A binder for the FCD domain-containing protein from Betaproteobacteria faced a chemically mixed site. Its helices presented methionines, tyrosines and small hydrophobic residues among glutamines and charged side chains. Covering such a surface means balancing the benefit of burying nonpolar groups against the cost of taking water away from polar ones.

The target sequence: MDQQRFTKTAKGSKEIEERSGLLSSVARRILIMTDGKRSRADLLQTFSINELEEGLARLELLKLVEEVGSNGHGIVSIDQRALSQIRQMMHMSNQQYLAGQLDRFLNEDFAHIHNRAGLEPVLEHWHRLLCDAGHEVTAYAYLRQIKSTLGWDKRAA

The starting design, a 64-residue minibinder: SSNRTRREKEAETRRLQGQYRQLSRQLKRVEADGGMGPEKKEEAAEYIRGLMRVAQTTMRVLAQ

The predicted pose of the binder on its target:
Amino acid sequence: MDQQRFTKTAKGSKEIEERSGLLSSVARRILIMTDGKRSRADLLQTFSINELEEGLARLELLKLVEEVGSNGHGIVSIDQRALSQIRQMMHMSNQQYLAGQLDRFLNEDFAHIHNRAGLEPVLEHWHRLLCDAGHEVTAYAYLRQIKSTLGWDKRAA
Amino acid sequence: SSNRTRREKEAETRRLQGQYRQLSRQLKRVEADGGMGPEKKEEAAEYIRGLMRVAQTTMRVLAQ
């Protein structure tokens, strides 16, 4: 859960501009800091656990934020064929090395990834899991292949 | 210090070689499948080749 990230909905962005009075000072500060890139762990550097849990719960109830993994985040969409191949590679490694611990994520959450901003944290987490399981060379090989597939491993001519 | 023994690296390399051979056989079956549409065939082949490259890269790094 420390890796959860949140972004503003359209309603959340409007609340920043219009100040309806719905939010405590702390909840408003949390809303301002939700940018799709800061994780729960990042936000805990600024807010206490109680502040963050209460504030995020309220923001979600009011539909001012949503968890990253929805459409519309990021600059450039990743080709759906490439995402399908990446999901399949993650699934294979999950079965072979991680005892299926990513099954729920791959079945329920991966489909909400559409761009680089959504994908990079997922790949970083997956890489860490493989390394923690003692398969760091395999993790390197997978990430090298994936970056090549996506063209992220740019080589200046 | 986590020195992987030579025996452990050799065992993993043998597993990866077996995986590579299995993937190579799967690729040949996909390429020869007359009932698969060309787009699906290319997609499956591309995925299998990607996995073969993962196995090759892993074996190369382990050999260092």
């Amino acid at each position: 859960m420390d890796q959860q990230r949140f972004t503003k909905t359209a309603k959340g962005s409007k609340e920043i501009e219009e100040r309806s009075g719905l939010l405590s000072s702390v909840a408003r500060r949390i809303l301002i800091m939700t940018d799709g890139k800061r994780s729960r762990a990042d936000l805990l550097q600024t807010f206490s656990i109680n502040e963050l849990e209460e504030g995020l719960a309220r923001l979600e109830l009011l539909k001012l934020v949503e968890e990253v993994g929805s459409n519309g985040h990021g600059i450039v969409s990743i080709d759906q064929r490439a995402l399908s191949q990446i999901r399949q590679m993650m699934h294979m490694s999950n079965q072979q090395y991680l005892a299926g611990q990513l099954d729920r994520f791959l079945n329920e959450d991966f489909a909400h990834i559409h761009n680089r901003a959504g994908l990079e944290p997922v790949l970083e987490h997956w890489h860490r899991l493989l390394c923690d399981a003692g398969h760091e060379v395999t993790a390197y090989a997978y990430l090298r292949q994936i970056k090549s597939t996506l063209g992220w491993d740019k080589r200046a001519a | 210090s986590s020195n992987r023994t030579r025996r452990e690296k050799e065992a993993e390399t043998r597993r990866l070689q077996g995986q590579y051979r299995q993937l190579s056989r799967q690729l040949k079956r996909v390429e020869a499948d007359g009932g698969m549409g060309p787009e699906k065939k290319e997609e499956a082949a591309e995925y299998i080749r990607g996995l073969m490259r993962v196995a090759q890269t892993t074996m190369r790094v382990l050999a260092q």

Every statement about binding here rests on a predicted interface, so structures and outcomes alike were computed rather than measured. At each step, a script made substitutions in the template, meaning the best design so far, and the variant was compared with it. Positions always refer to the binder, and target residues are identified as such.

## Step 1: Position 54

The first substitution was V to A at position 54, in the binder's second helix, where valine rested against the target's A141, Y142 and Q145. The variant was predicted to bind far more weakly and was set aside. No reliable bound arrangement emerged. Alanine lacks valine's two methyl groups, so it probably left a gap where the helix needed support.

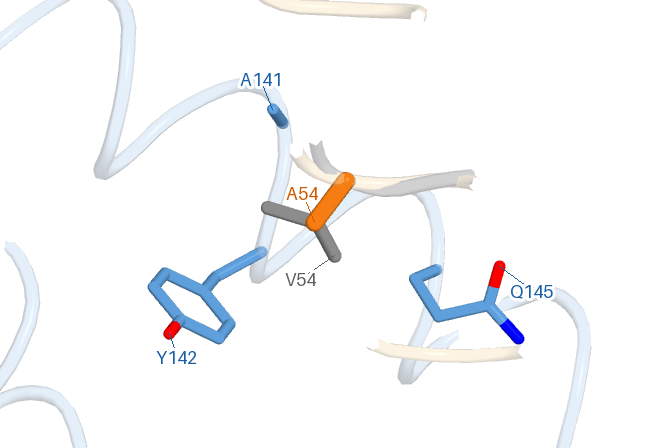
V to A at position 54, overlaid on the template's pose, with the old side chain in gray, the new one in orange and the target's A141, Y142 and Q145 in blue. The close-ups each come from a single predicted structure, whose polar contacts are dashed; a bond that most other predictions lack is treated as absent in the text.

## Step 2: Position 47

Y to L at position 47 replaced a second-helix tyrosine that lay against the target's Q88 and M89 and hydrogen-bonded to the backbone of Q88. This was predicted to boost binding greatly, and the variant became the template. Leucine touched the same two residues and made a backbone hydrogen bond with the target's Q85, while binder E46 gained a salt bridge to target R81. A more compact hydrophobic side chain may have let the helix settle more comfortably.

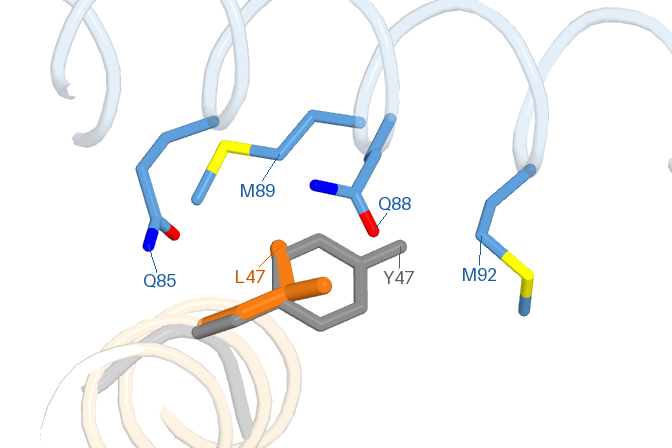
Y to L at position 47, beside the target's Q85, Q88, M89 and M92.

## Step 3: Position 39

Next came E to G at position 39, early in the second helix. This glutamate had paired with the target's R81 in the starting design but had no lasting partner in the template. Predicted binding was essentially unchanged, so the template stayed. Glycine found no partner either, although binder R15 gained a hydrogen bond to target Y97. The position apparently contributed little.

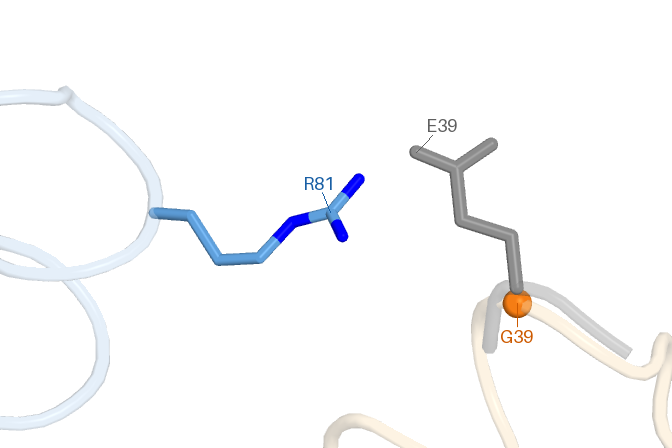
E to G at position 39, shown with the target's R81.

## Step 4: Positions 47 and 53

This step combined L to T at position 47 with R to G at position 53. Leucine had contacted the target's Q85, Q88 and M89, and arginine had leaned on and hydrogen-bonded to its Q145. The result was a far poorer predicted binder and was dropped. Threonine retained only Q88, glycine hardly reached Q145, and binder E43 lost its backbone hydrogen bond with Q85, though binder Q19 gained a bond to target Q96. Both replacements are smaller and less favorable in helices, so either could have been responsible.

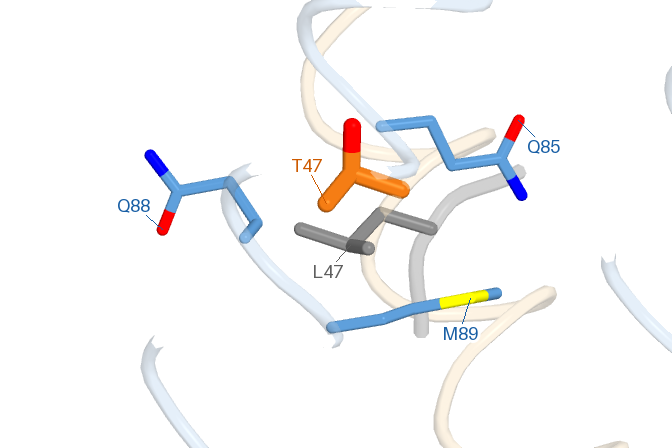
L to T at position 47, near the target's Q85, Q88 and M89.

## Step 5: Position 57

Farther along the second helix, T to E at position 57 changed a threonine that sat against the target's Y140 and A141. The substitution was predicted to diminish binding, and threonine stayed. Glutamate kept the A141 contact and formed a salt bridge with the target's R144, but lost Y140. The charge pair may not have repaid the lost packing and the cost of partly dehydrating a carboxylate.

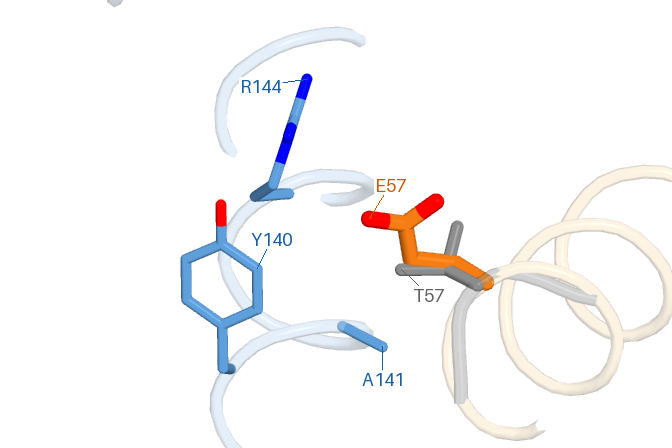
T to E at position 57, with the target's Y140, A141 and R144.

## Step 6: Position 50

G to N at position 50 added a side chain in the middle of the second helix, where glycine only grazed the target's M89 and Q145. This variant was predicted to bind more tightly and took over as the template. Asparagine fitted against both residues and hydrogen-bonded to the target's Q85 and Q145, while binder R53 gave up its own bond to Q145. Filling the space left by glycine plausibly helped, though this step alone could not separate packing from hydrogen bonding.

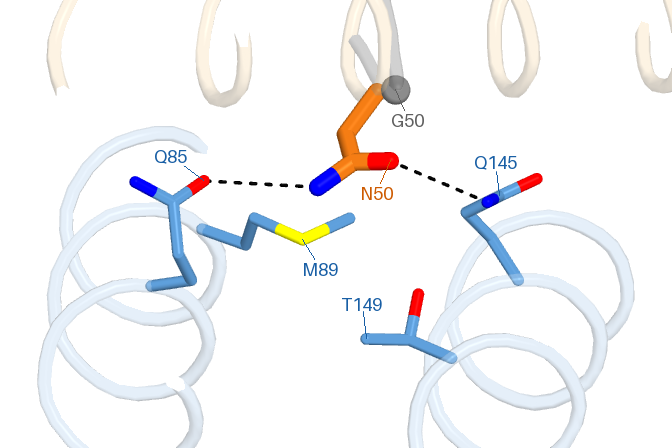
G to N at position 50, among the target's Q85, M89, Q145 and T149.

## Step 7: Positions 15 and 54

R to E at position 15 came with V to M at position 54. The arginine, in the first helix, had hydrogen-bonded to the target's Y97, and the valine had nestled among its A141, Y142 and Q145. Together they were predicted to diminish binding sharply, and neither was kept. The binder could not be placed with confidence. Methionine may have been too long for valine's space, but the charge reversal could also have mattered.

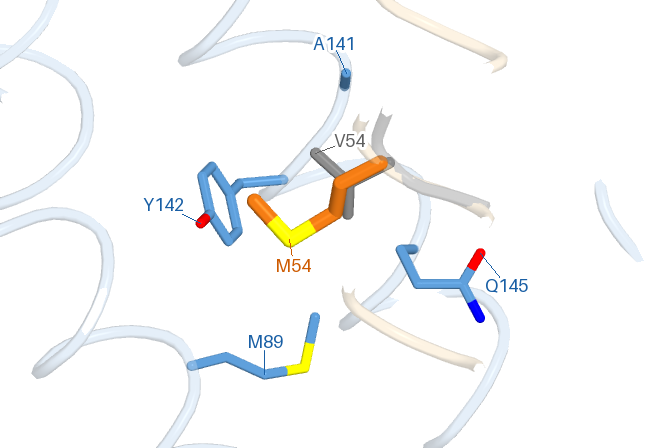
V to M at position 54, overlaid on the template's pose beside the target's M89, A141, Y142 and Q145.

## Step 8: Positions 12 and 47

Here the substitutions were E to H at position 12 and L to Q at position 47. The first-helix glutamate had brushed the target's Y97 and T138, while leucine had covered its Q88 and M89. Predicted to bind much more weakly, the variant was discarded. Histidine just reached T138, and glutamine kept the backbone hydrogen bond with target Q85 but lay against that residue in place of Q88 and M89. Lost hydrophobic contact was a plausible cause, although the two changes were not separated.

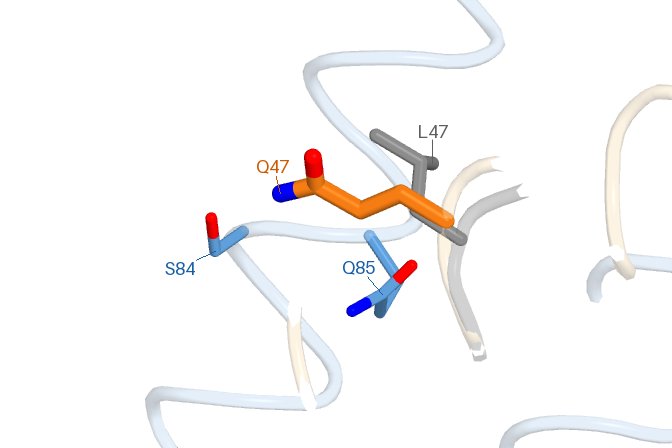
L to Q at position 47, with the template overlaid on the new pose near the target's S84 and Q85.

## Step 9: Position 50

N to A at position 50 removed the amide that hydrogen-bonded to the target's Q85 and Q145. Predicted binding stayed about level, and the template kept asparagine. Alanine still pressed against the target's M89 and Q145, while binder E43 and E46 rearranged their contacts around target R81, S84 and Q85. This suggested that asparagine's advantage over glycine owed more to occupying the space than to its hydrogen bonds.

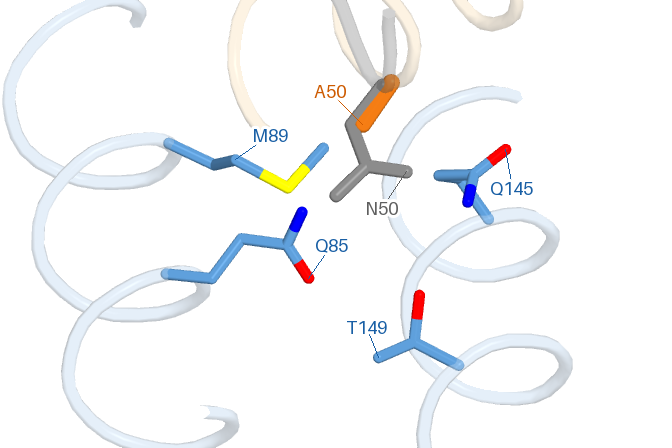
N to A at position 50, with the target's Q85, M89, Q145 and T149.

## Step 10: Position 47

L to S at position 47 put a small polar residue where leucine met the target's Q88 and M89. Serine made a poorer predicted binder and was not retained. The backbone hydrogen bond with target Q85 survived, but both packing contacts vanished, and binder L51 lost touch with target Y142. The backbone bond apparently could not stand in for leucine's nonpolar bulk.

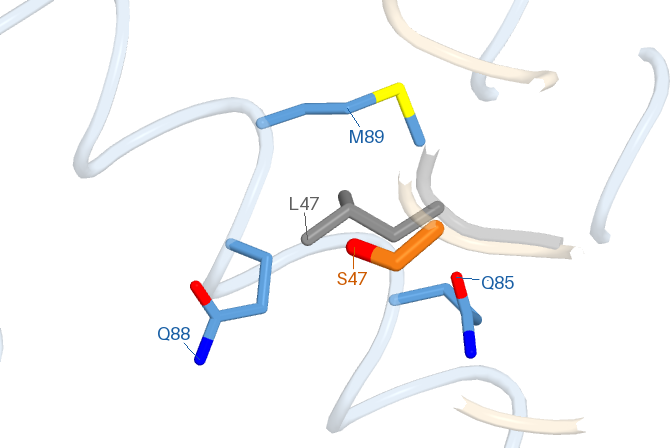
L to S at position 47, beside the target's Q85, Q88 and M89.

## Step 11: Position 47

With L to E at position 47, a charged residue took leucine's place beside the target's Q85, Q88 and M89. The variant was predicted to bind more weakly, so leucine remained. Glutamate touched Q88 but not M89, and both it and binder E43 lacked the earlier backbone hydrogen bonds with Q85. A carboxylate was probably ill suited to lying against methionine.

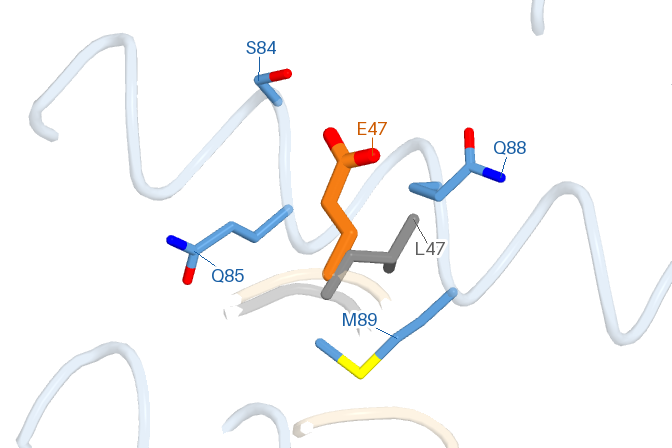
L to E at position 47, near the target's S84, Q85, Q88 and M89.

## Step 12: Positions 19 and 57

Q to S at position 19 was paired with T to W at position 57. The first-helix glutamine had skimmed the target's Q96, and threonine now touched its A141 and hydrogen-bonded to its R144. The pair was predicted to diminish binding and was left behind. Serine stayed at the edge of Q96, tryptophan lay against A141 and R144 without the hydrogen bond, and binder V61 lost contact with target Y140. As in step 5, replacing threonine coincided with less packing at Y140, a possible cause, though serine's share was unknown.

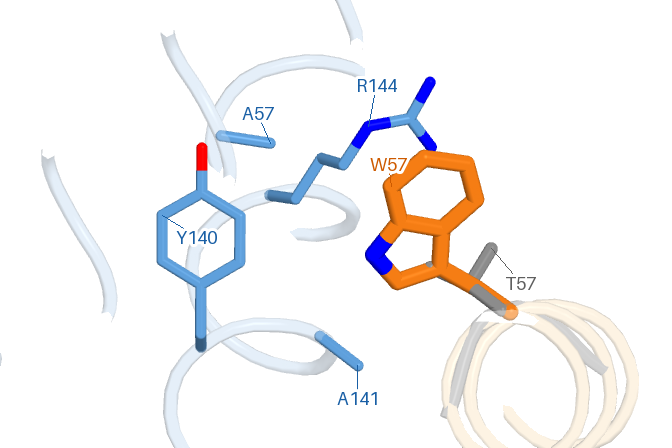
T to W at position 57, with the template overlaid on the new pose among the target's A57, Y140, A141 and R144.

## Step 13: Positions 42 and 58

Two second-helix residues changed together, E to R at position 42 and T to K at position 58. Glutamate had been in marginal contact with the target's R81, and threonine had rested on its V137. This produced a much poorer predicted binder, with no dependable placement, and the template stood. Arginine might have been repelled by R81, or lysine might have forced a charge against nonpolar V137.

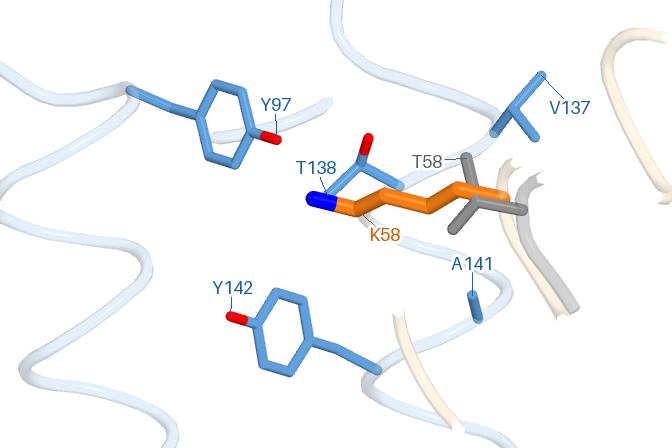
T to K at position 58, overlaid on the template's pose with the target's Y97, V137, T138, A141 and Y142.

## Step 14: Positions 46 and 50

The next variant carried E to H at position 46 and N to H at position 50. Glutamate had lain along the target's Q85, and asparagine had contacted its Q85, M89 and Q145. It was predicted to bind far more weakly, and both changes were dropped. Binder H46 scarcely met Q85, while H50 held on to M89 and Q145 but made no bond to Q85. Alanine had done without that bond, so crowding by two rings a helical turn apart seemed a likelier explanation.

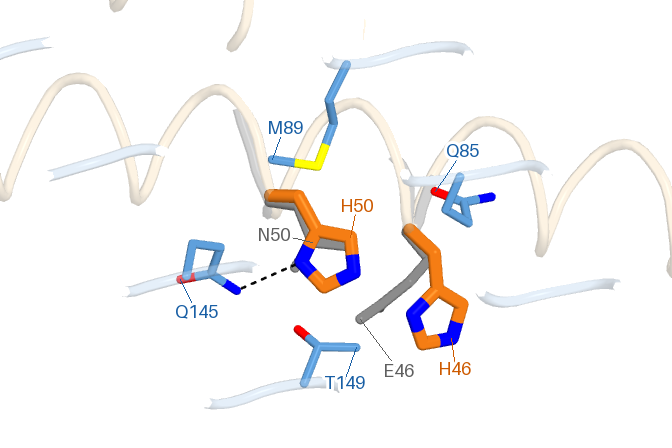
N to H at position 50 and E to H at position 46, with the template overlaid on the new pose near the target's Q85, M89, Q145 and T149.

## Step 15: Positions 4 and 19

R to M at position 4 accompanied Q to F at position 19. The arginine, in the binder's opening loop, had no consistent contact, and the glutamine only brushed the target's Q96. The combination was predicted to boost binding and became the template. Phenylalanine settled against the target's M92 and Q96, and methionine grazed its G134. Binder E12 also gained a hydrogen bond to target Y97, and binder R60 no longer sat near the like charge of target R144. An aromatic ring suits a methionine neighbor, but neither substitution could be credited alone.

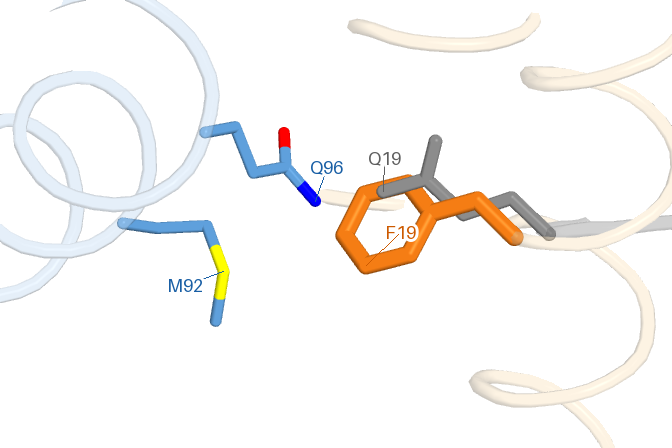
Q to F at position 19, beside the target's M92 and Q96.

## Step 16: Positions 42 and 62

This step made E to M at position 42 and L to K at position 62. Glutamate had just reached the target's R81, while leucine, near the end of the second helix, covered its V137. The variant was a far poorer predicted binder and went no further. No convincing complex was obtained. Exchanging a hydrophobic partner of V137 for a charged one may have been costly, although an effect of position 42 could not be excluded.

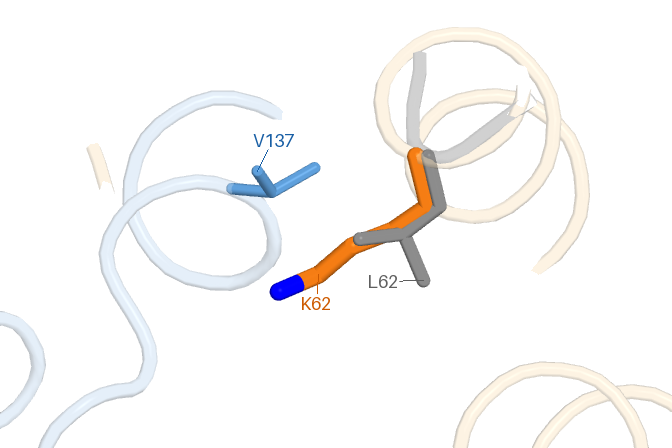
L to K at position 62, overlaid on the template's pose next to the target's V137.

## Step 17: Positions 39 and 61

E to D at position 39 came with V to L at position 61. Glutamate had no stable partner, whereas valine touched the target's V137 and Y140. Predicted to bind more tightly, this variant became the template. Aspartate also stayed unpaired, while leucine kept valine's contacts and reached the target's A57. The longer hydrophobic side chain offered the likelier explanation, though it was never tested alone.

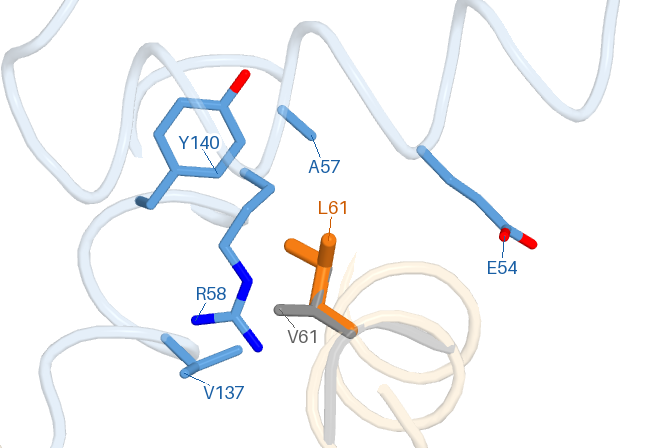
V to L at position 61, with the earlier template overlaid on the new pose among the target's E54, A57, R58, V137 and Y140.

## Step 18: Position 50

N to P at position 50 replaced an asparagine that sat against the target's M89 and Q145 and hydrogen-bonded to the latter. Predicted binding hardly moved, and asparagine was retained. Proline preserved both packing contacts, and binder R53 regained its hydrogen bond to Q145. Binder E43 and L47 lost their backbone bonds with target Q85, while L47 gained packing against target S84 and Q85. Proline usually strains a helix, but filling this space may have been enough in the model.

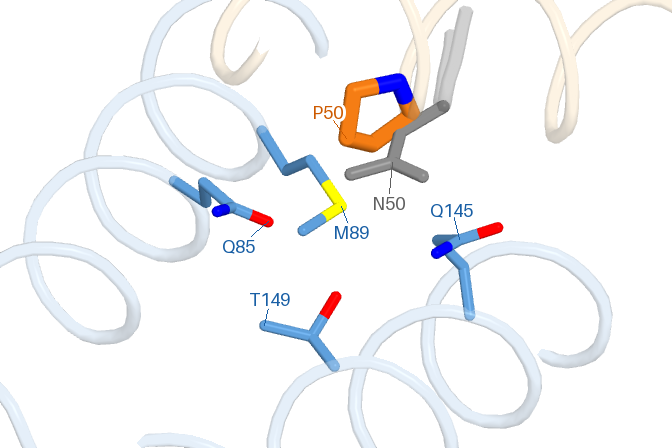
N to P at position 50, with the target's Q85, M89, Q145 and T149.

## Step 19: Positions 43 and 54

E to L at position 43 was combined with V to W at position 54. Glutamate had made a backbone hydrogen bond with the target's Q85, and valine had fitted among its A141, Y142 and Q145. These substitutions were predicted to diminish binding greatly and were not adopted. The model gave no trustworthy bound structure. Tryptophan probably overfilled valine's space, although the change at position 43 may have contributed.

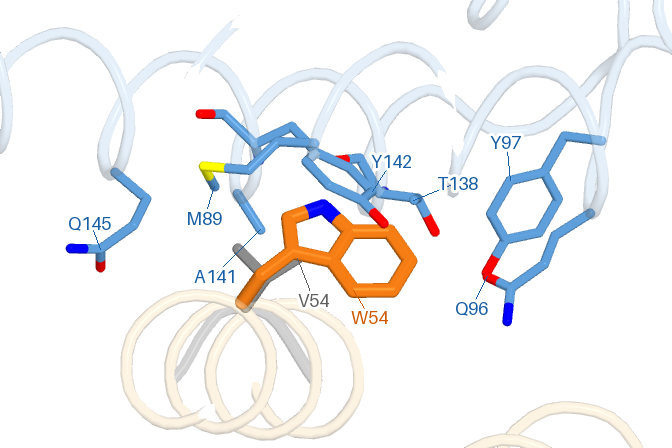
V to W at position 54, overlaid on the template's pose among target residues including M89, Y97, A141, Y142 and Q145.

## What the predictions favored

The best design overall came from step 17 and was predicted to bind far more tightly than the start. It carried R to M at position 4, Q to F at position 19, E to D at position 39, Y to L at position 47, G to N at position 50 and V to L at position 61.

Its sequence: SSNMTRREKEAETRRLQGFYRQLSRQLKRVEADGGMGPDKKEEAAELIRNLMRVAQTTMRLLAQ

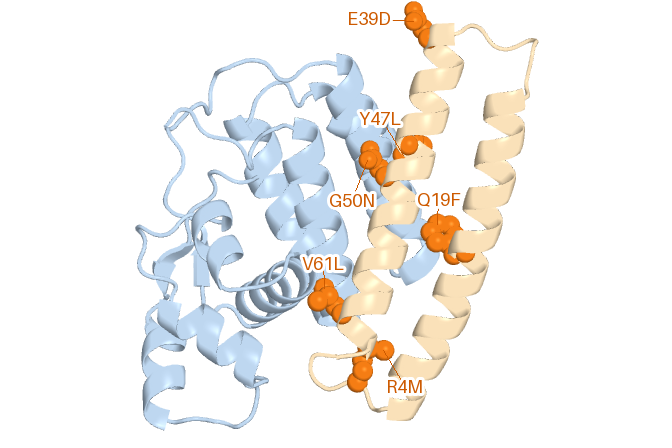
The whole final complex, with the target in pale blue, the binder in pale orange and the side chains that differ from the start as orange spheres.

In its confidently modelled interface, the second helix supplied most of the contact. Binder L47, N50, L51 and V54 covered the target's Q88, M89, M92, A141, Y142 and Q145, and binder T57, T58, L61 and L62 continued the strip over target V137, T138, Y140 and A141. The first helix added F19, along with hydrogen bonds from E12 and R15 to target Y97. At one edge, binder E46 paired with target R81.

The predictions favored moderately sized side chains that matched the available space. The clearest preferences were for leucine at position 47, over tyrosine or polar residues, and for valine at position 54, where alanine fared badly, as did larger residues in paired substitutions. Position 50 called for a small side chain rather than glycine, with asparagine, alanine and proline about equal. Threonine was preferred at position 57, even over a residue that formed a salt bridge, while position 39 seemed to matter little. Paired changes gave more tentative support to phenylalanine at position 19 and leucine at position 61, and argued against lysine at positions 58 and 62. Overall, the predictions favored keeping the central strip snug and largely nonpolar, and avoiding gaps, oversized rings and new charges along it.